Client: The target is a bacterial DUF4248 domain-containing protein, possibly just one domain of it: MENSLNQNKVWGWGELALMYFPNISQKSATMQLLKWIRVSDELVGQLEKSGWHPGKKYLTPRQKDYIVGHLGEP

The starting binder is a nanobody of 121 residues: QVQLQESGGGLEQPGGSLRLSCATSGVTFRFPRMGWYRQAPGKQRELVATFILRRDIKYADFVEGRFTISRDNAKNTVYLQMNGLRPEDTAVYYCHALELSPDSFEETDYWGQGTQVTVSS

This is the structural model for those sequences.
Amino acid sequence: MENSLNQNKVWGWGELALMYFPNISQKSATMQLLKWIRVSDELVGQLEKSGWHPGKKYLTPRQKDYIVGHLGEP
Amino acid sequence: QVQLQESGGGLEQPGGSLRLSCATSGVTFRFPRMGWYRQAPGKQRELVATFILRRDIKYADFVEGRFTISRDNAKNTVYLQMNGLRPEDTAVYYCHALELSPDSFEETDYWGQGTQVTVSS
């Protein structure tokens, strides 16, 4: 059941990273999530077109949906 | 250490089918790329099909809709269903997984031992 990620809440970048990679530091989790994102040119393109860049603290619902759509629910 | 074990290769006639399997040791959601390559004698190893992240799939052009990659995350297994086999598909087929280390910039490619697919001419 993927209840927490189907809500319309605004996600912190670090918060989402820790959902995918929960057993490491937030710094390591955010670097790992960025590395995973960069494996997919399509996902990078979608995020860049939506105005996201490394260093943003928060994701819009659309940006979060792009990430979850490619990586699956955490 | 990650281990990949292929199975399902063999000898087939043109137009036949084979299903390859690749079991991974105890890891379900660890590989941002995982799929299949092949190498025929005298040729370079080439991509056949791979998952990119969880849901995206890339096929080589020569597949032409004949092969389908799938996976069962509960069994840590990736499959390649090969239909419409041709003599040109004769090769050793290798399972491949990409791992990205959380603690460094290192990328690690894991390869299985390969399974021979032979399609009679």

Where do they meet?

Consultant: At a mostly helical site that includes target Q32, K35, W36, V39, E42 and the stretch from V68 to G72. The binder's CDR1 lies against W36 and V39, CDR2 around S40, H70 and L71, and CDR3 along Q32 and K35. Numbering is sequential along each chain. None of these binders has been made or tested, so structures and outcomes alike are predictions.

Client: Binder D56, in CDR2, hydrogen-bonds to target H70 and sits near E42. Would the D56->R variant hurt the binder's grip?

Consultant: No, it is predicted to improve it, and becomes the running best. R56 forms a salt bridge with E42, hydrogen-bonds to H70 and the G69 backbone, and rests against H70. Turning charge repulsion into attraction probably explains the gain.

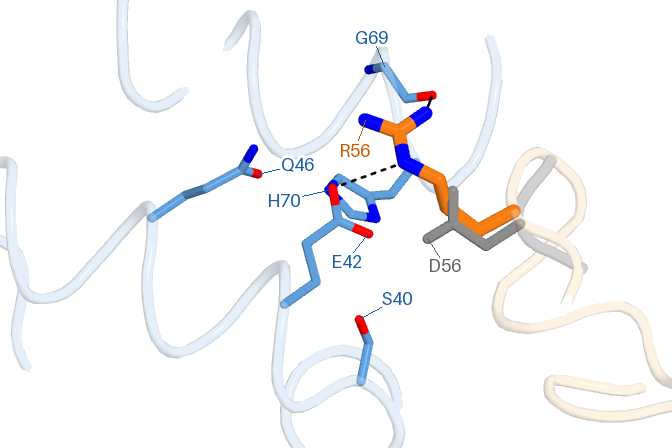
D56->R near target E42, G69 and H70, with the old side chain gray, the new one orange and target residues blue. Throughout, dashed lines are the polar contacts of just the one model drawn; a bond that most other predictions lack is treated as absent in the text.

Client: P32 in CDR1 lies against target W36 and V39. Would P32->L be a gain or a loss?

Consultant: A large predicted loss. The binder can no longer be placed reliably. Proline's compact ring may both fit this surface and hold the loop in shape.

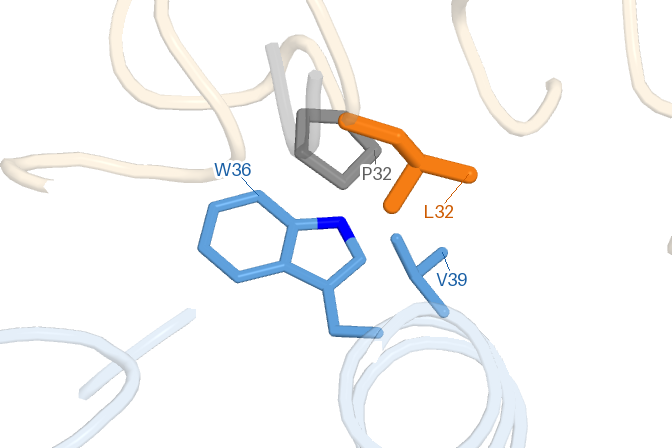
P32->L beside target W36 and V39.

Client: F105 in CDR3 touches target M31. Say what F105->Y does to the interaction.

Consultant: Nothing notable; the modelled interaction holds, and F105 stays. Tyrosine finds no lasting contact, which suggests that touching M31 contributes little.

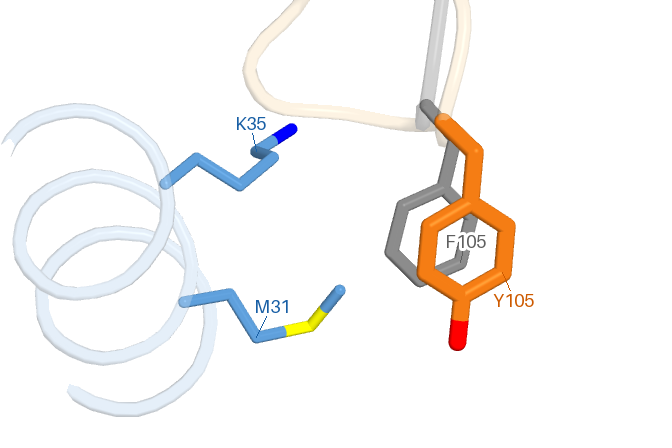
F105->Y near target M31 and K35.

Client: R33 in CDR1 touches target V39 and hydrogen-bonds to its backbone. R55 in CDR2 contacts target G69, H70 and G72, pairing backbones with H70. Does R33->K + R55->N retain, exceed or fall short of the running best's binding?

Consultant: It is predicted to exceed it, and both mutations carry forward. K33 still touches V39, without the hydrogen bond. N55 keeps the H70 contacts and adds a hydrogen bond to the G69 backbone. A short amide may suit that helix end, but neither mutation can be credited separately.

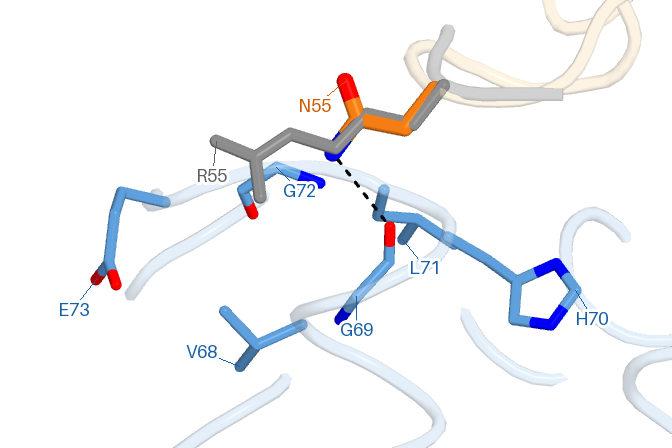
R55->N beside target G69, H70 and G72.

Client: P102 in CDR3 only grazes target I24, S28, Q32 and K35. What is the expected outcome of P102->V?

Consultant: Probably improved binding, making this the running best. Valine touches those residues just as lightly, but binder D103 gains a hydrogen bond to target S28. Removing proline's constraint may let the loop settle better.

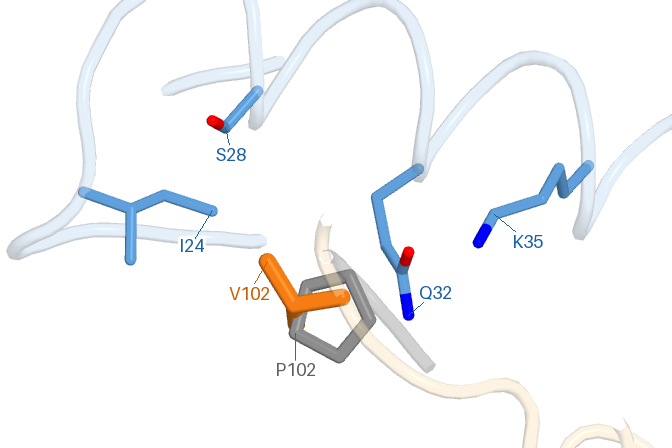
P102->V near target I24, S28, Q32 and K35.

Client: L53 in CDR2 nestles among target W36, V39, S40, H70 and L71, while the backbone of S104 in CDR3 hydrogen-bonds to target K35. Might L53->H + S104->Y bind more poorly?

Consultant: Yes, poorer binding is expected. H53 hydrogen-bonds to the W36 backbone but leaves S40 and H70, Y104 has no stable contact, and binder N55 loses its hold on H70. New contacts from binder R30 and R54 do not compensate. A polar ring may suit leucine's largely hydrophobic niche badly, though either mutation could be responsible.

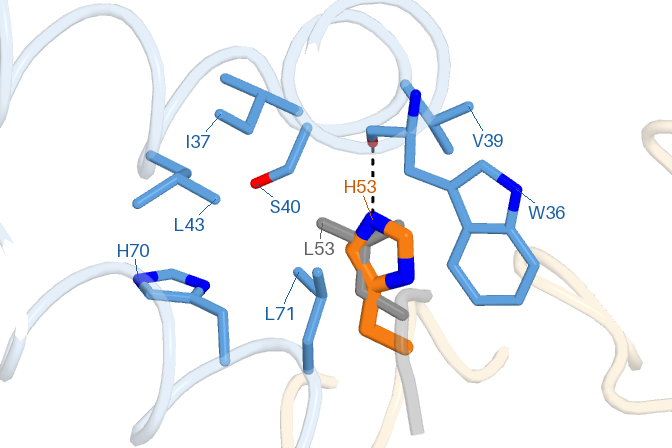
L53->H among target W36, V39, S40, H70 and L71.

Client: L100 in CDR3 rests on target K35 and W36, and its backbone hydrogen-bonds to Q32. With L53 back in its niche, would L53->R + L100->I hurt the grip?

Consultant: Yes, predicted binding weakens greatly, and no dependable arrangement emerges. Burying a charge at position 53 is a plausible cause, although isoleucine's different branching may contribute.

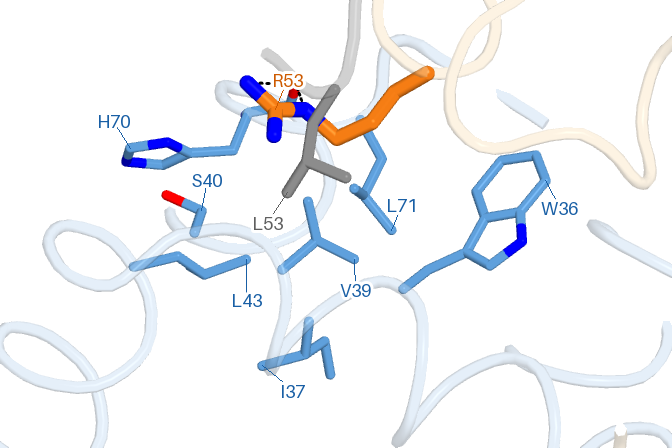
L53->R among target W36, V39, L43 and L71.

Client: Binder K33 touches target V39, and binder L100 meets Q32, K35 and W36. Would K33->L + L100->F be a gain or a loss?

Consultant: A predicted loss. L33 still touches V39. F100 keeps K35 and W36 and reaches V39, while the backbone bond to Q32 passes to binder S101. Binder R56 loses its hydrogen bond to target H70. This pair alone cannot show which mutation costs more.

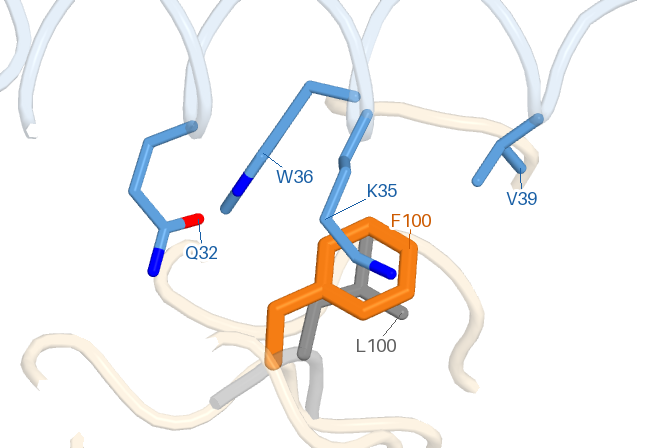
L100->F beside target Q32, K35, W36 and V39.

Client: S101 in CDR3 hydrogen-bonds through its backbone to target K35. Say what S101->P does to the interaction.

Consultant: It is predicted to hold, and S101 stays. Proline preserves the same bond, so the side chain seems secondary here.

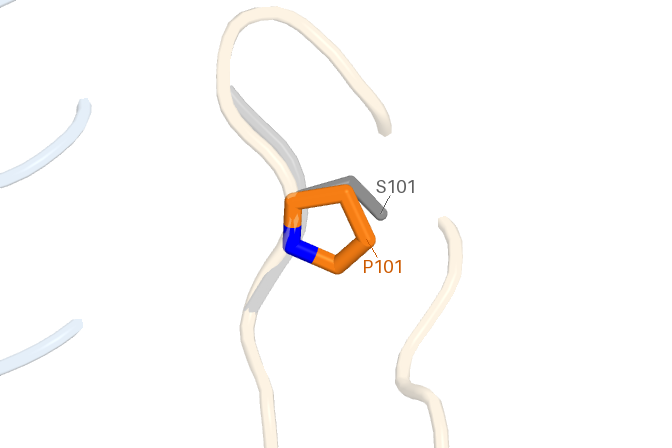
S101->P, with no target residue close enough to draw.

Client: F31 in CDR1 brushes target W36, and D103 in CDR3 hydrogen-bonds to target S28. Determine whether F31->Y + D103->L retains, exceeds or falls short of the running best's binding.

Consultant: It falls short in the predictions. Y31 remains marginal at W36, and L103 has no consistent partner. Leucine's side chain cannot hydrogen-bond to S28, which may explain the loss, but the tyrosine could also matter.

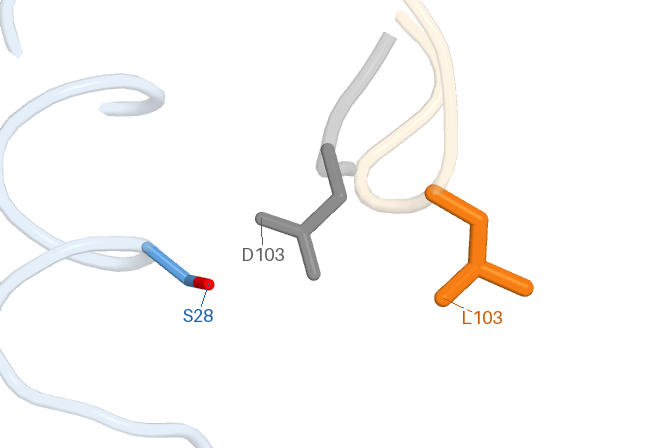
D103->L beside target S28.

Client: R54 in CDR2 leans on target L71 and hydrogen-bonds to its backbone. What is the expected outcome of R54->M?

Consultant: Probably unchanged binding, so R54 remains. M54 still leans on L71 and pairs backbones with target H70, while binder R30 gains contact with target W36. The positive charge appears dispensable.

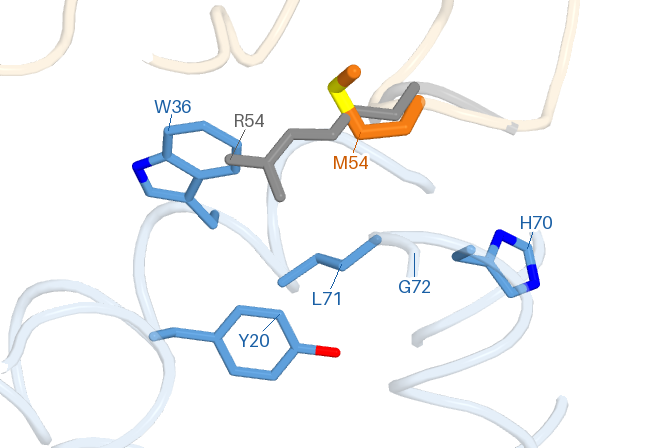
R54->M near target W36, H70 and L71.

Client: Back to binder K33, against target V39. Might K33->L alone bind more poorly?

Consultant: Yes, far poorer binding is expected. L33 keeps the V39 contact, and binder R56 again loses its hydrogen bond to target H70, a small change for so large a drop. This mutation could account for the earlier loss alongside L100->F.

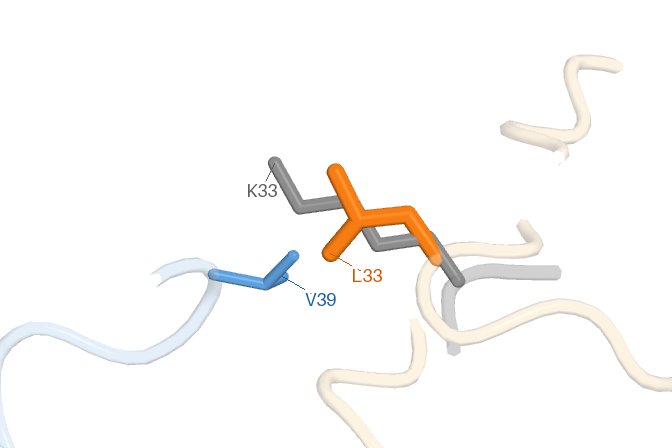
K33->L beside target V39.

Client: Binder R56 has its salt bridge to target E42 and hydrogen bonds to G69 and H70. Would R56->K hurt the grip?

Consultant: No, predicted binding holds steady, and R56 stays. Lysine keeps the salt bridge and rests on H70 without either hydrogen bond, so charge seems to matter most. That also makes the lost H70 bond a weak explanation for K33->L.

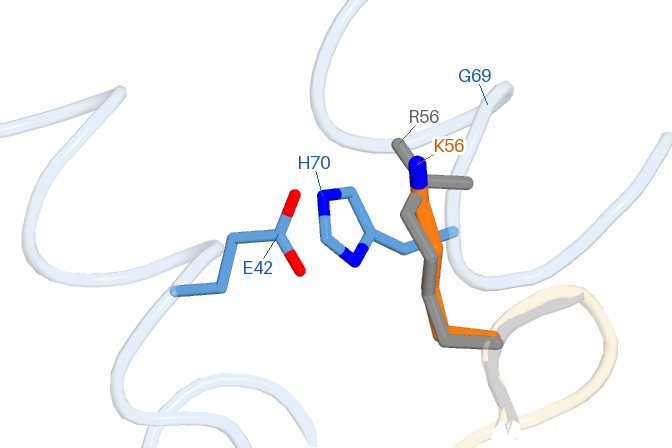
R56->K near target E42, G69 and H70.

Client: In CDR1, F29 has no persistent target contact and F31 only skims target W36. Would F29->W + F31->S be a gain or a loss?

Consultant: A predicted loss. W29 and S31 engage the target as little as before, so the contacts don't explain it. These positions may help shape the loop.

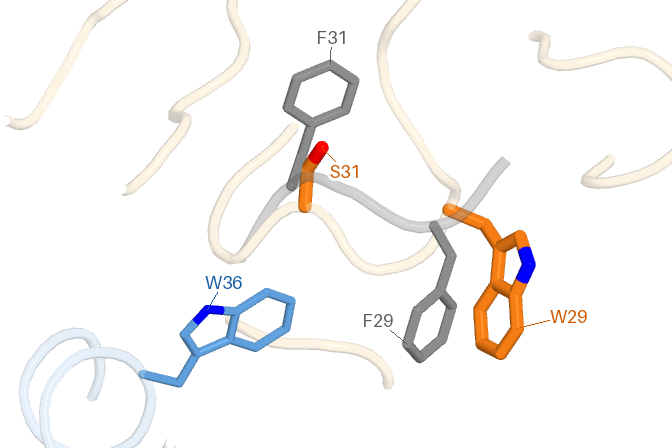
F29->W + F31->S near target W36, with the old binder laid onto the new pose.

Client: Binder K33 still meets target V39. Say what K33->I does to the interaction.

Consultant: It greatly loosens the modelled interaction, leaving the binder's placement uncertain. With leucine also faring badly, this position seems to prefer a flexible, positive side chain over a branched hydrophobic one.

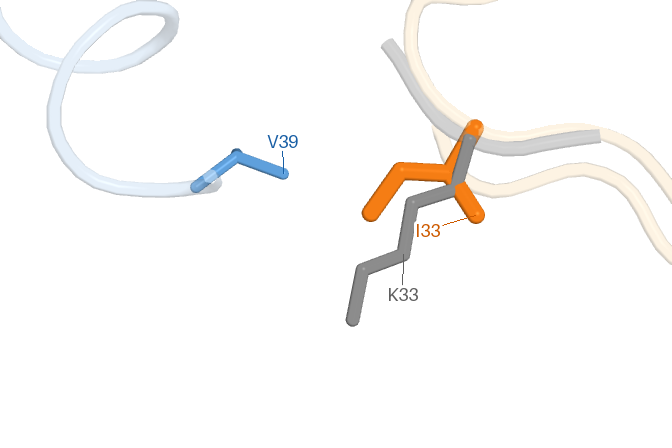
K33->I beside target V39, with the variant laid onto the earlier design's pose.

Client: Binder F31 lightly touches target W36, and I52 in CDR2 sits against target S40. Does F31->L + I52->Y retain, exceed or fall short of the running best's binding?

Consultant: It is predicted to fall far short, with no trustworthy bound structure. Tyrosine may be too bulky beside S40, although its effect cannot be separated from that of F31->L.

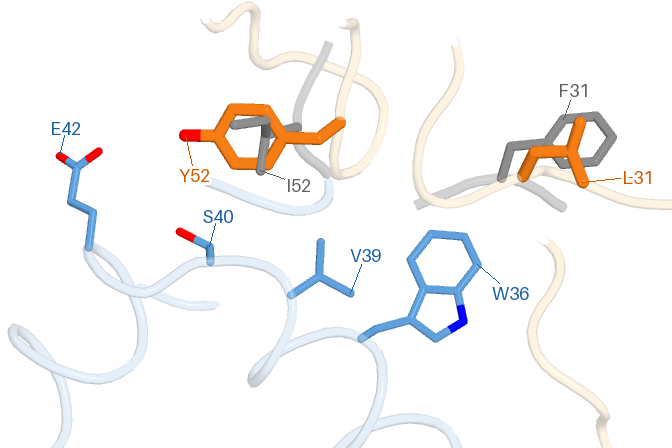
F31->L + I52->Y near target W36, V39, S40 and E42.

Client: Binder F29 has no regular partner on the target. What is the expected outcome of F29->R?

Consultant: Probably unchanged binding, and F29 stays. Arginine just reaches target W36, E73 and P74, apparently too lightly to matter.

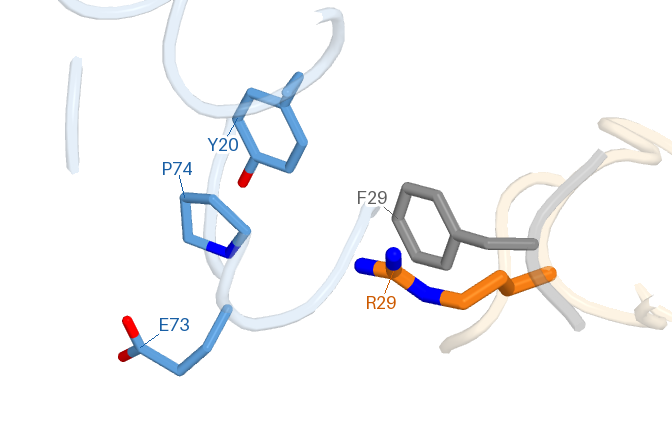
F29->R near target Y20, E73 and P74.

Client: Binder N55 touches target G69 and H70 and hydrogen-bonds to both backbones. Might N55->L bind more poorly?

Consultant: No; similar binding is expected, and N55 stays. Leucine gives up G69 but keeps the H70 contacts and adds target L71 and G72. The added packing may offset the lost hydrogen bond.

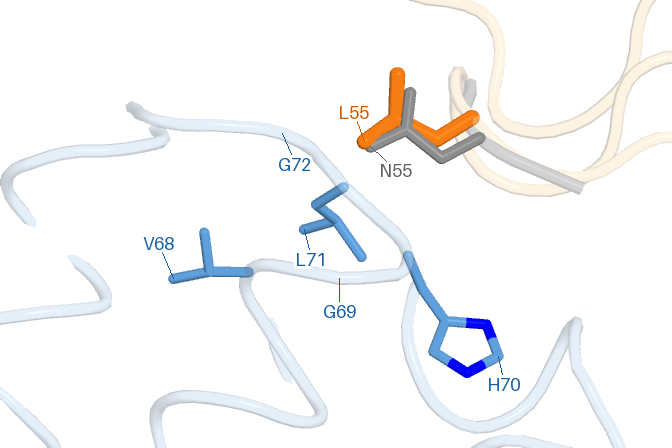
N55->L beside target G69, H70, L71 and G72.

Client: Binder R54 contacts target L71 and its backbone, and binder D103 hydrogen-bonds to target S28. Would R54->L + D103->E hurt the grip?

Consultant: Yes, it is predicted to weaken binding. L54 keeps touching L71 and pairs backbones with target H70, but binder N55 loses H70 and E103 loses S28. Extra packing by binder R30, R56 and F105 does not make up the difference. Since methionine is tolerated at 54, glutamate's extra length is a reasonable suspect, though unproven.

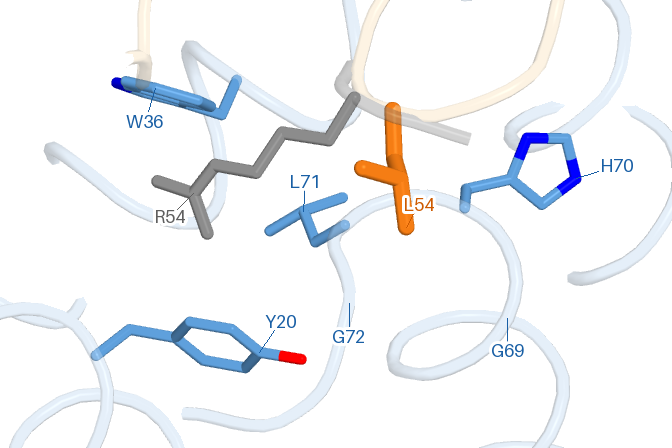
R54->L near target W36, H70 and L71.

Client: Which design is best overall?

Consultant: The one carrying R33->K + R55->N + D56->R + P102->V. It has a confidently modelled interface and is predicted to bind far better than the start: QVQLQESGGGLEQPGGSLRLSCATSGVTFRFPKMGWYRQAPGKQRELVATFILRNRIKYADFVEGRFTISRDNAKNTVYLQMNGLRPEDTAVYYCHALELSVDSFEETDYWGQGTQVTVSS

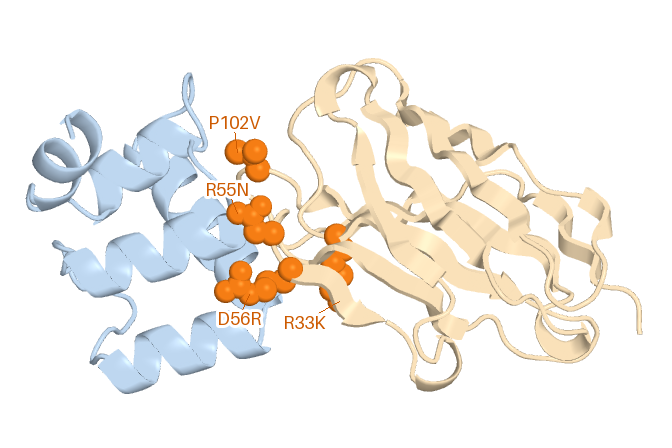
The whole final complex, with the target pale blue, the binder pale orange and side chains that differ from the start as orange spheres.

Client: What does this target want from a binder?

Consultant: The predictions favor a compact hydrophobic center, with binder P32, I52, L53 and L100 covering target W36, V39, S40 and L71. Beside it, they favor arginine or lysine at binder 56, facing target E42, and a CDR2 backbone paired with target H70. Lysine is the preferred choice at binder 33. In CDR3, they favor backbone hydrogen bonds to target Q32 and K35, valine at 102, and probably a short aspartate at 103 for target S28.

Binder positions 29, 54, 55, 101 and 105 each tolerate a single substitution without predicted gain. The predictions argue against a negative charge at 56, leucine at 32 and branched hydrophobic residues at 33. They also discourage polar or charged residues at 53, a bulky ring at 52 and replacing F31 or D103, though that evidence comes only from paired mutations.